Side-chain changes in a nanobody directed at a winged-helix protein

The target is a ribonuclease R winged-helix domain-containing protein, and the binder is a nanobody (VHH).

Target sequence: MGFKELLKEDQRLVILRSLHDMTGYEANESILDSCLDTYGHNISRDAVRTHLAWLEEQGFIEIRSVLDCQVAKLTGRGEDVATGQAVVPGVKRPRA

Starting nanobody: QVQLQESGGGLVQAGGSLRLSCAASGNILPGAPLGWYRQAPGKEREFVAAIFFEDDTYYADSVKGRFTISRDNAKNTVYLQMNSLKPEDTAVYYCASDGDRYWGQGTQVTVSS

Predicted structure:
């Protein structure tokens, strides 16, 4: 496992934790991109969308589209991962 | 642009210690993820350790318990404390940002038996 893969796992955790901190546990992809920038992850919108697709496939978020903009909402399983109550491959483990 | 400069390499006997430094400058936030790779002669570059926001750390299995990554955000510098060094730790050590997109020049670590 290399640094690049650890970065991807951390980016996914940032997305889940950011959603957990939002009113209603949801945010659009532009807001999530900005959240990632704050944590030192300057990635493309396409990379954000790739993470959202992966997270939805795992059941950690639900995605809806509003005028070509994706909105992600945290699921109960996604909340468990965001808080560290569940540890899964592909998402970095949050600190205690 | 991100600039990374490694230092602290050298020759050390097996069982010894070294501390490597990586000074980061340019378009990089204090606390941004930084990592260490190494490349031994004739081998592929391998991951060693990384430090993430809030000093969250991760290590390759081959170095766990012997190496410690840390940082000084005031100096925008990341350190790799290498203890109980073995000949198989001999390599050029590279600091990296953005996964493997930005690299420093490398610093040679040689561990003699």
């Amino acid at each position: 496992m290399g640094f690049k893969e650890l970065l991807k796992e951390d980016q996914r955790l940032v997305i889940l934790r950011s959603l957990h901190d939002m009113t209603g546990y949801e945010a659009n992809e532009s807001i999530l991109d900005s959240c990632l920038d704050t944590y030192g992850h300057n990635i493309s919108r396409d990379a954000v969308r790739t993470h959202l697709a992966w997270l939805e496939e795992q059941g950690f978020i639900e995605i809806r589209s509003v005028l070509d903009c994706q909105v992600a909402k945290l699921t109960g399983r996604g909340e468990d991962v965001a808080t560290g109550q569940a540890v899964v491959p592909g998402v970095k483990r949050p600190r205690a | 642009q991100v600039q990374l400069q490694e230092s602290g390499g050298g020759l050390v006997q097996a069982g010894g210690s070294l501390r490597l430094s990586c000074a980061a400058s340019g378009n990089i936030l204090p606390g941004a993820p930084l990592g260490w790779y190494r490349q031994a002669p004739g081998k592929e570059r391998e991951f060693v350790a990384a430090i993430f926001f809030e000093d969250d750390t991760y290590y390759a299995d081959s170095v766990k318990g012997r190496f410690t990554i840390s940082r000084d955000n005031a100096k925008n510098t990341v350190y790799l404390q290498m203890n109980s060094l073995k000949p198989e730790d001999t390599a050029v050590y590279y600091c990296a940002s953005d996964g493997d997109r930005y690299w420093g020049q490398g610093t040679q670590v040689t561990v003699s038996s």

The site combines helical target residues, including Phe3, Lys4, Leu6, Leu7, Asp10 and Tyr39, with loop residues such as Gly40, Lys92 and Arg95. Numbering runs sequentially along each chain, not by an antibody scheme. All structures and effects here are computed, not measured, and real binding may differ. Each candidate alters the baseline, the best design so far, and is compared with it.

1. Ala50Leu, in CDR2, leaves predicted binding about the same. Alanine already rests against target Phe3, and leucine also reaches Leu6. However, binder Pro33 and Phe52 lose contact with Phe3, so the added bulk may merely redistribute the packing. The baseline stays.

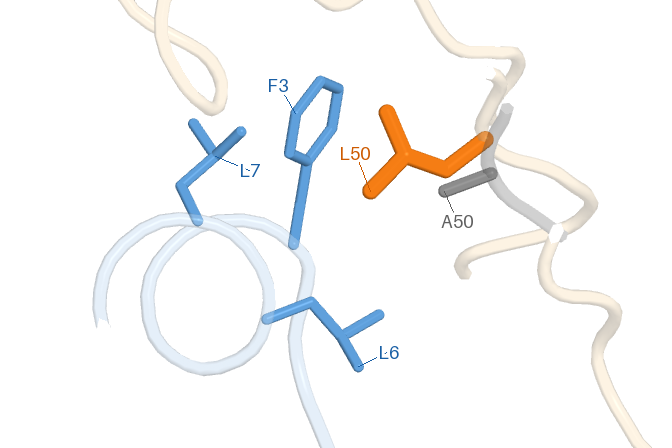
Ala50Leu beside target Phe3, Leu6 and Leu7, with the old side chain gray, the new one orange and target residues blue. These views use one predicted model apiece and draw its polar contacts as dashes; the text follows the consensus of the predictions, so the two can differ.

2. Gly35Arg in CDR1 and Phe52Tyr in CDR2 together are predicted to destabilize the complex greatly. In the baseline, Gly35 grazes target Phe3, while Phe52 lies against Phe3, Leu6, Leu7 and Asp10. A charge or hydroxyl may suit this largely nonpolar patch badly, but the candidate cannot be placed reliably, so the cause remains open.

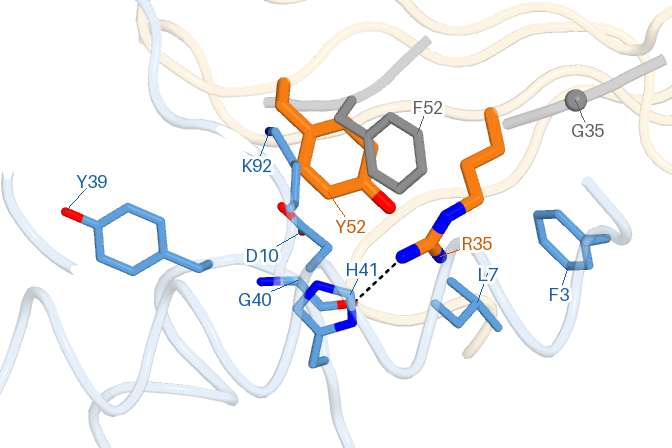
Phe52Tyr and Gly35Arg, with target residues including Phe3, Leu7 and Asp10.

3. Gly99Val, in CDR3, has no appreciable predicted effect. Glycine only brushes target Phe3, Lys4 and Leu7, whereas valine sits firmly against the first two. There appears to be room for it but little reward, and it is not kept.

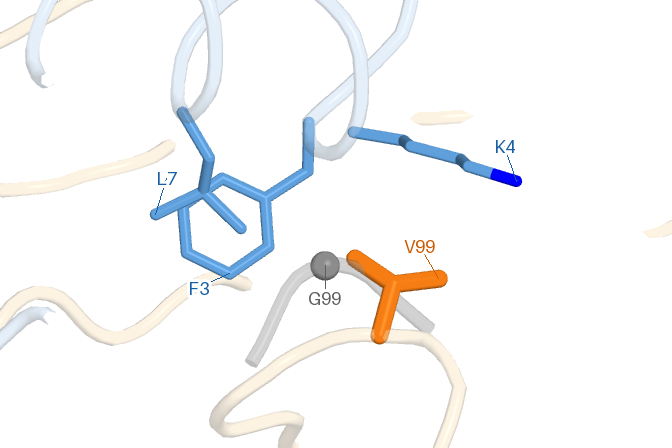
Gly99Val near target Phe3, Lys4 and Leu7.

4. With Ala32Asn, in CDR1, predicted stability is essentially unchanged. A glancing contact with target Gly40 becomes closer, but the amide gains no hydrogen bond to the target, which may explain the indifference. Alanine remains.

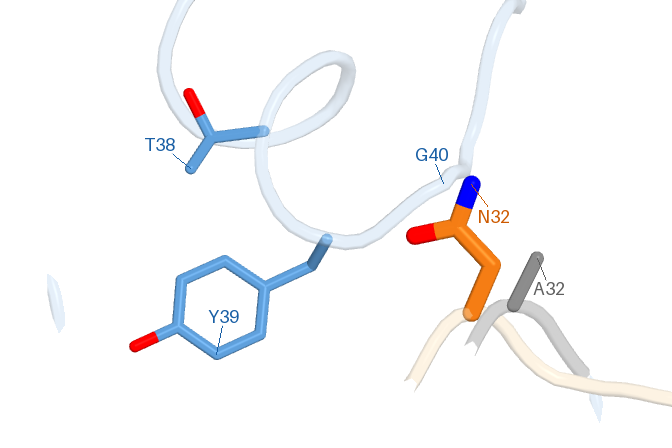
Ala32Asn near target Thr38, Tyr39 and Gly40.

5. Phe52Lys with the CDR3 change Asp100Glu gives a far poorer predicted binder. Phe52 had covered the hydrophobic patch, and Asp100 had formed a salt bridge with target Lys4. Burying lysine would plausibly cost more than lengthening an acid, but no dependable binding geometry emerges and the changes are not separated.

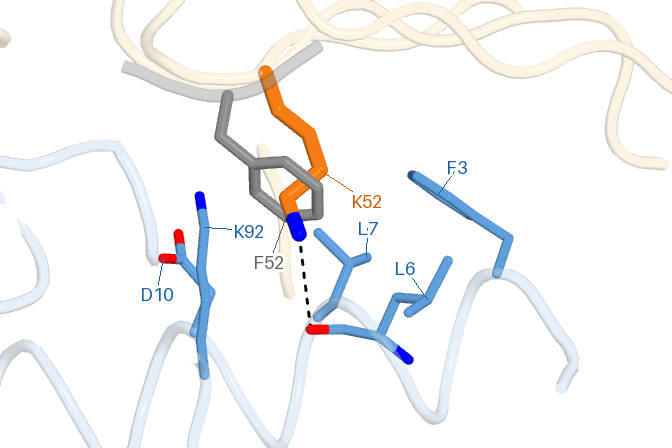
Phe52Lys with target Phe3, Leu6, Leu7, Asp10 and Lys92.

6. Combining Phe52Tyr and Phe53Tyr, both in CDR2, is predicted to destabilize the complex severely. The original rings meet the hydrophobic patch and target Tyr39, respectively, and where their replacements sit is uncertain. Both candidates carrying Tyr52 fare badly, which casts suspicion on its hydroxyl without isolating it. The starting design is still the baseline.

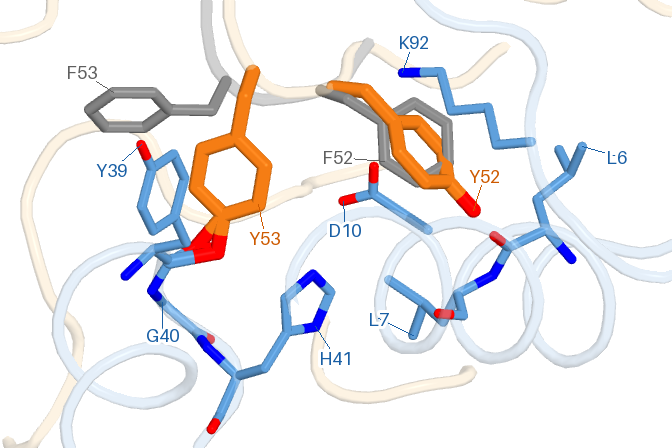
Phe52Tyr and Phe53Tyr, with target residues including Leu6, Asp10 and Tyr39.

7. Tyr58Asp, in CDR2, yields a better predicted binder. Aspartate preserves the tyrosine's contact with target Leu6 and adds a salt bridge to Lys92. Matching that positive charge is the likely benefit, and this candidate becomes the baseline.

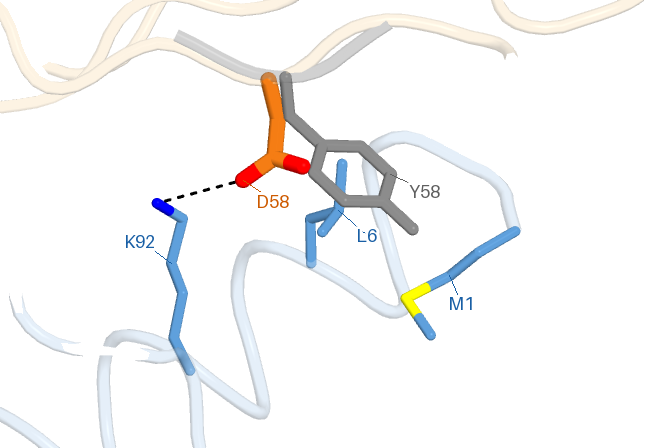
Tyr58Asp with target Met1, Leu6 and Lys92.

8. Leu29Ser in CDR1 and Phe52Leu are jointly predicted to stabilize the complex. Leu29 had only skimmed target Asp37 and Gly40, whereas serine hydrogen-bonds to the Asp37 backbone. Leu52 retains Asp10 and Lys92 but relinquishes Phe3, Leu6 and Leu7. Nearby, binder Phe53 gains contact with Leu13 and a backbone hydrogen bond to Asp10, while framework Tyr37 loses its hydrogen bond to the Phe3 backbone. A smaller, still nonpolar residue 52 may let CDR2 settle differently, though credit belongs to the pair. Both changes are carried forward.

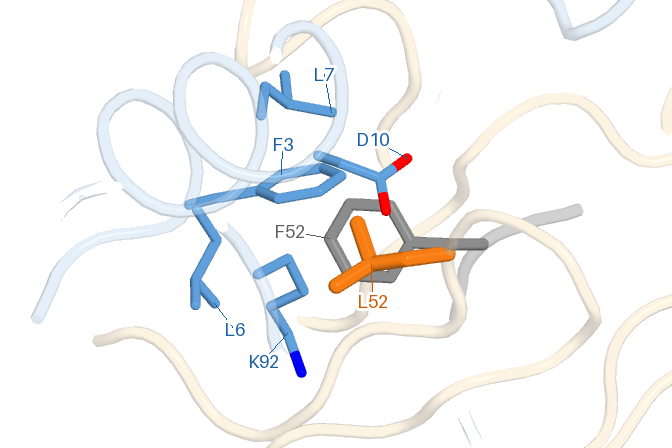
Phe52Leu with target Phe3, Leu6, Leu7, Asp10 and Lys92.

9. Glu54Pro, in CDR2, is a poorer predicted binder. In the baseline, glutamate forms a salt bridge with target Arg17 and a backbone hydrogen bond with Arg95, but proline holds no lasting contact. Binder Asp56 also comes near the like-charged target Asp10, and Ser29 loses its hydrogen bond. Removing the charge while stiffening the loop probably explains the decline, and Glu54 stays.

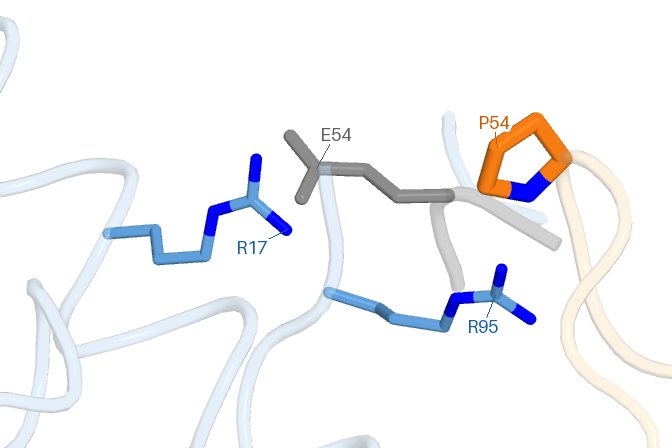
Glu54Pro near target Arg17 and Arg95.

10. Gly31Leu in CDR1, together with Asp56Glu in CDR2, is predicted to stabilize the complex. Leucine lies against target Tyr39, which glycine scarcely reached. Glu56 keeps the salt bridge to Lys92 but loses the contact with Arg95. Meanwhile, binder Ser29 moves its hydrogen bond to the Thr38 backbone, and Leu52 regains Leu6. Covering the tyrosine ring is a plausible source of the gain, although neither change is tested alone. Both enter the baseline.

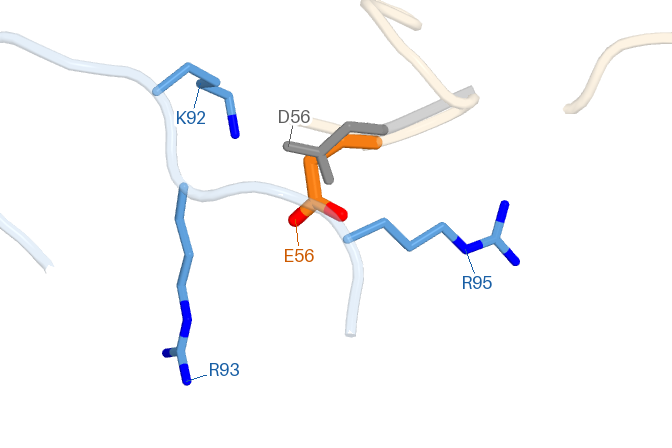
Asp56Glu with target Lys92, Arg93 and Arg95.

11. Asp100Gln lowers the predicted stability of the complex. Glutamine still touches target Lys4 but, being neutral, cannot reproduce the salt bridge. The charge itself therefore seems to matter, and Asp100 is retained.

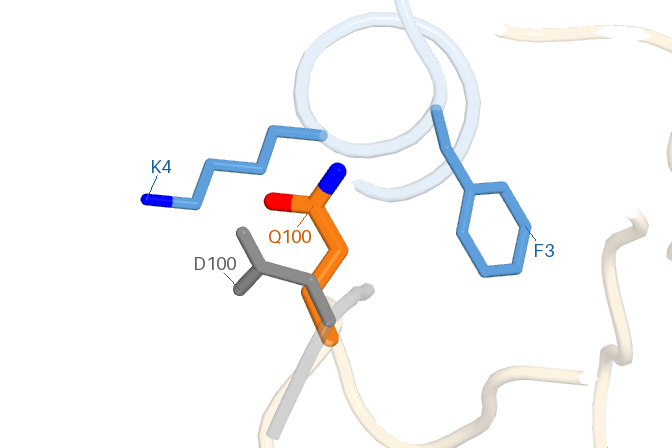
Asp100Gln beside target Phe3 and Lys4.

12. Phe53Ser makes a much poorer predicted binder. By now phenylalanine nestles among target Leu13, Val14, Arg17 and Tyr39, with a backbone hydrogen bond to Asp10. Serine keeps only Tyr39, hydrogen-bonding to its backbone, and binder Leu31 loses that residue altogether. The new bond apparently cannot replace the buried ring, so the baseline stands.

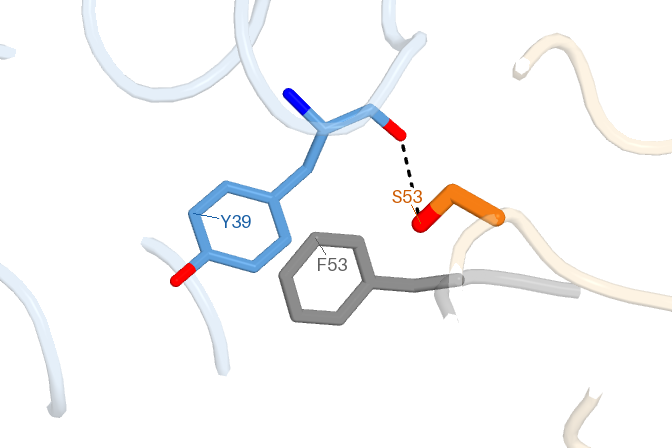
Phe53Ser near target Tyr39, with the old binder superimposed on the new pose.

13. Ala32Asn paired with the CDR3 change Ala96Leu is predicted to destabilize the complex greatly. Asn32 draws close to target Gly40 and Leu96 to Phe3, where the alanines made only faint contact, but binder Ser29 loses its bond to Thr38. Since Ala32Asn was neutral on an earlier baseline, crowding at position 96 is a suspect, though the contacts hardly explain so large a drop. Neither change is kept.

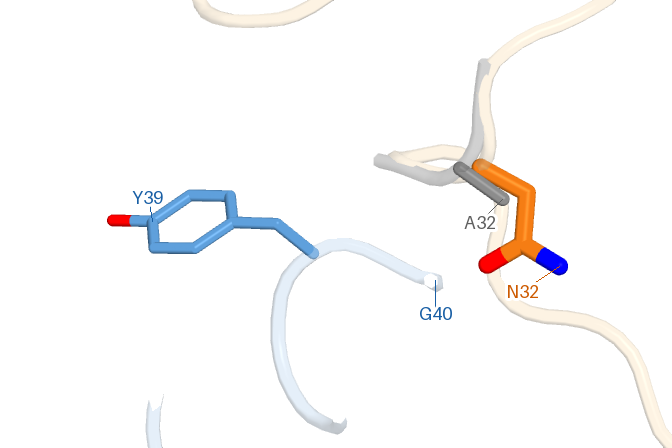
Ala32Asn beside target Tyr39 and Gly40.

14. Ala50Leu with Ala96Ile is also a far poorer predicted binder. Both alanines border target Phe3, but the enlarged pair yields no trustworthy arrangement to inspect. Ala50Leu alone was tolerated earlier, so the result again hints at limited space near position 96, without excluding a joint effect. Both alanines remain.

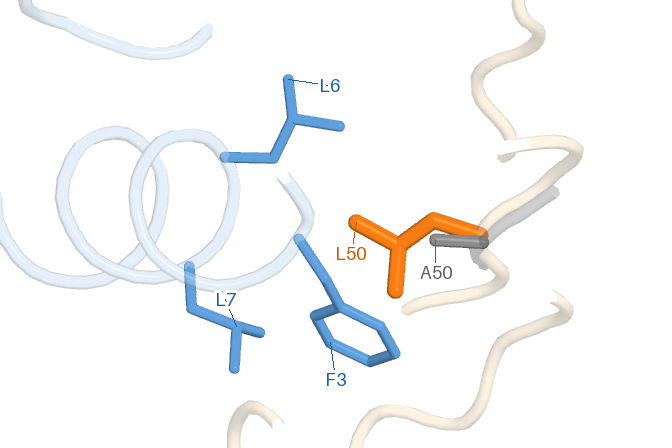
Ala50Leu with target Phe3, Leu6 and Leu7.

15. Ser29His and Gly99Ile together sharply reduce predicted stability. Histidine keeps the hydrogen bond to the target Thr38 backbone and adds one to that of Asp37, while isoleucine presses against Lys4 and Leu7. Yet binder Asp100 loses its salt bridge to Lys4, and Leu52 leaves Leu6. The larger residues may displace more useful contacts, although valine was tolerated at 99 and neither change can be singled out. The baseline is unchanged.

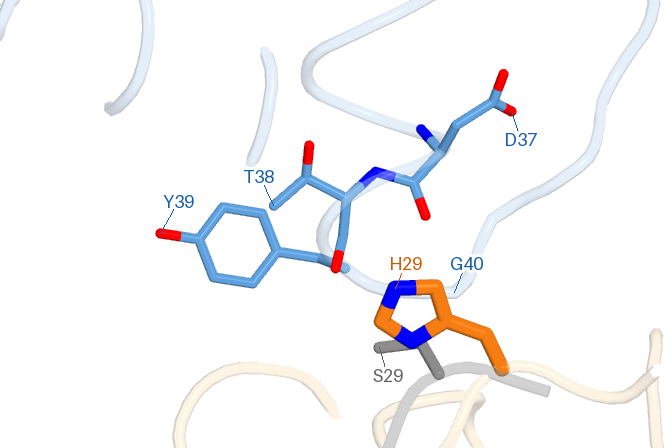
Ser29His with target Asp37, Thr38, Tyr39 and Gly40.

16. Glu56Gly is predicted to stabilize the complex. The salt bridge to target Lys92 disappears, binder Leu52 also loses Lys92, and glycine merely grazes Arg95. These contacts do not explain the gain. Glycine might ease the loop's conformation or reduce repulsion among the binder's neighboring acids. The change is carried forward.

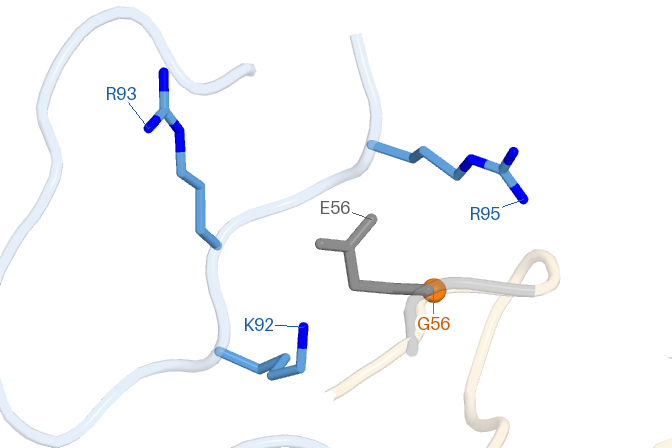
Glu56Gly near target Lys92, Arg93 and Arg95.

17. Phe53His is a poorer predicted binder. Histidine preserves the backbone hydrogen bond to target Asp10, adds a side-chain bond to it, and still meets Leu13, Val14 and Tyr39. Contact with Arg17 is lost, however, and binder Leu52 trades Leu6 for Lys92. The decline is milder than with serine, suggesting that a ring helps and a nonpolar one fits best. Phe53 stays.

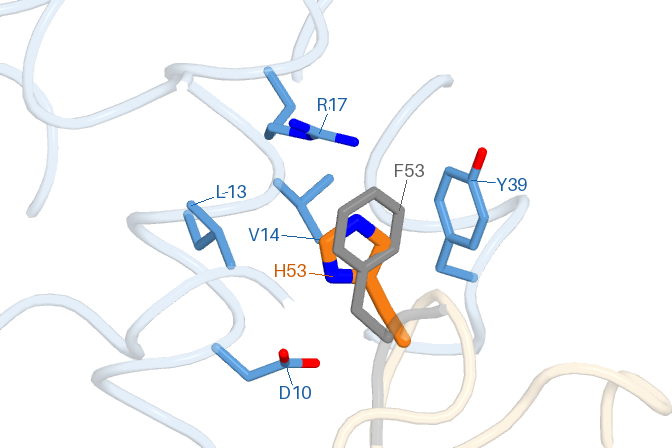
Phe53His with target Asp10, Leu13, Val14, Arg17 and Tyr39.

The best design is candidate 16, a far better predicted binder than the start, with a confidently modelled interface. It carries Leu29Ser, Gly31Leu, Phe52Leu, Asp56Gly and Tyr58Asp.

Final nanobody: QVQLQESGGGLVQAGGSLRLSCAASGNISPLAPLGWYRQAPGKEREFVAAILFEDGTDYADSVKGRFTISRDNAKNTVYLQMNSLKPEDTAVYYCASDGDRYWGQGTQVTVSS

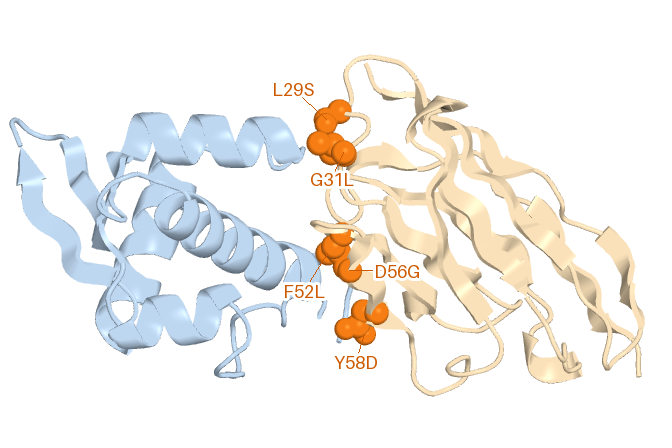
The final complex, with the target pale blue, the binder pale orange and side chains differing from the start shown as orange spheres.

For this target, the predictions favor a hydrophobic core with selected charges around it. Binder Phe53 supplies a nonpolar ring against target Leu13, Val14, Arg17 and Tyr39, and Leu52 supplies a modest aliphatic side chain beside Leu6 and Asp10. Binder Pro33, Tyr37, Phe47 and Ala50 surround target Phe3. In CDR1, Leu31 covers Tyr39 and the small, polar Ser29 bonds to the Thr38 backbone, although each arrived alongside another change.

Acids are favored at binder positions 54 and 100, opposite target Arg17 and Lys4. Aspartate is also preferred to tyrosine at 58, though the final model retains its Leu6 contact without the Lys92 salt bridge. Position 56 does better with glycine than glutamate, so not every available charge pair is worth making.

The predictions argue against serine or histidine at 53, proline at 54 and glutamine at 100. More tentatively, since the evidence comes from paired changes, they disfavor tyrosine or lysine at 52, arginine at 35, bulk at 96, and enlarging 29 and 99 together. Added bulk at 32, 50 or 99 alone brings no predicted benefit.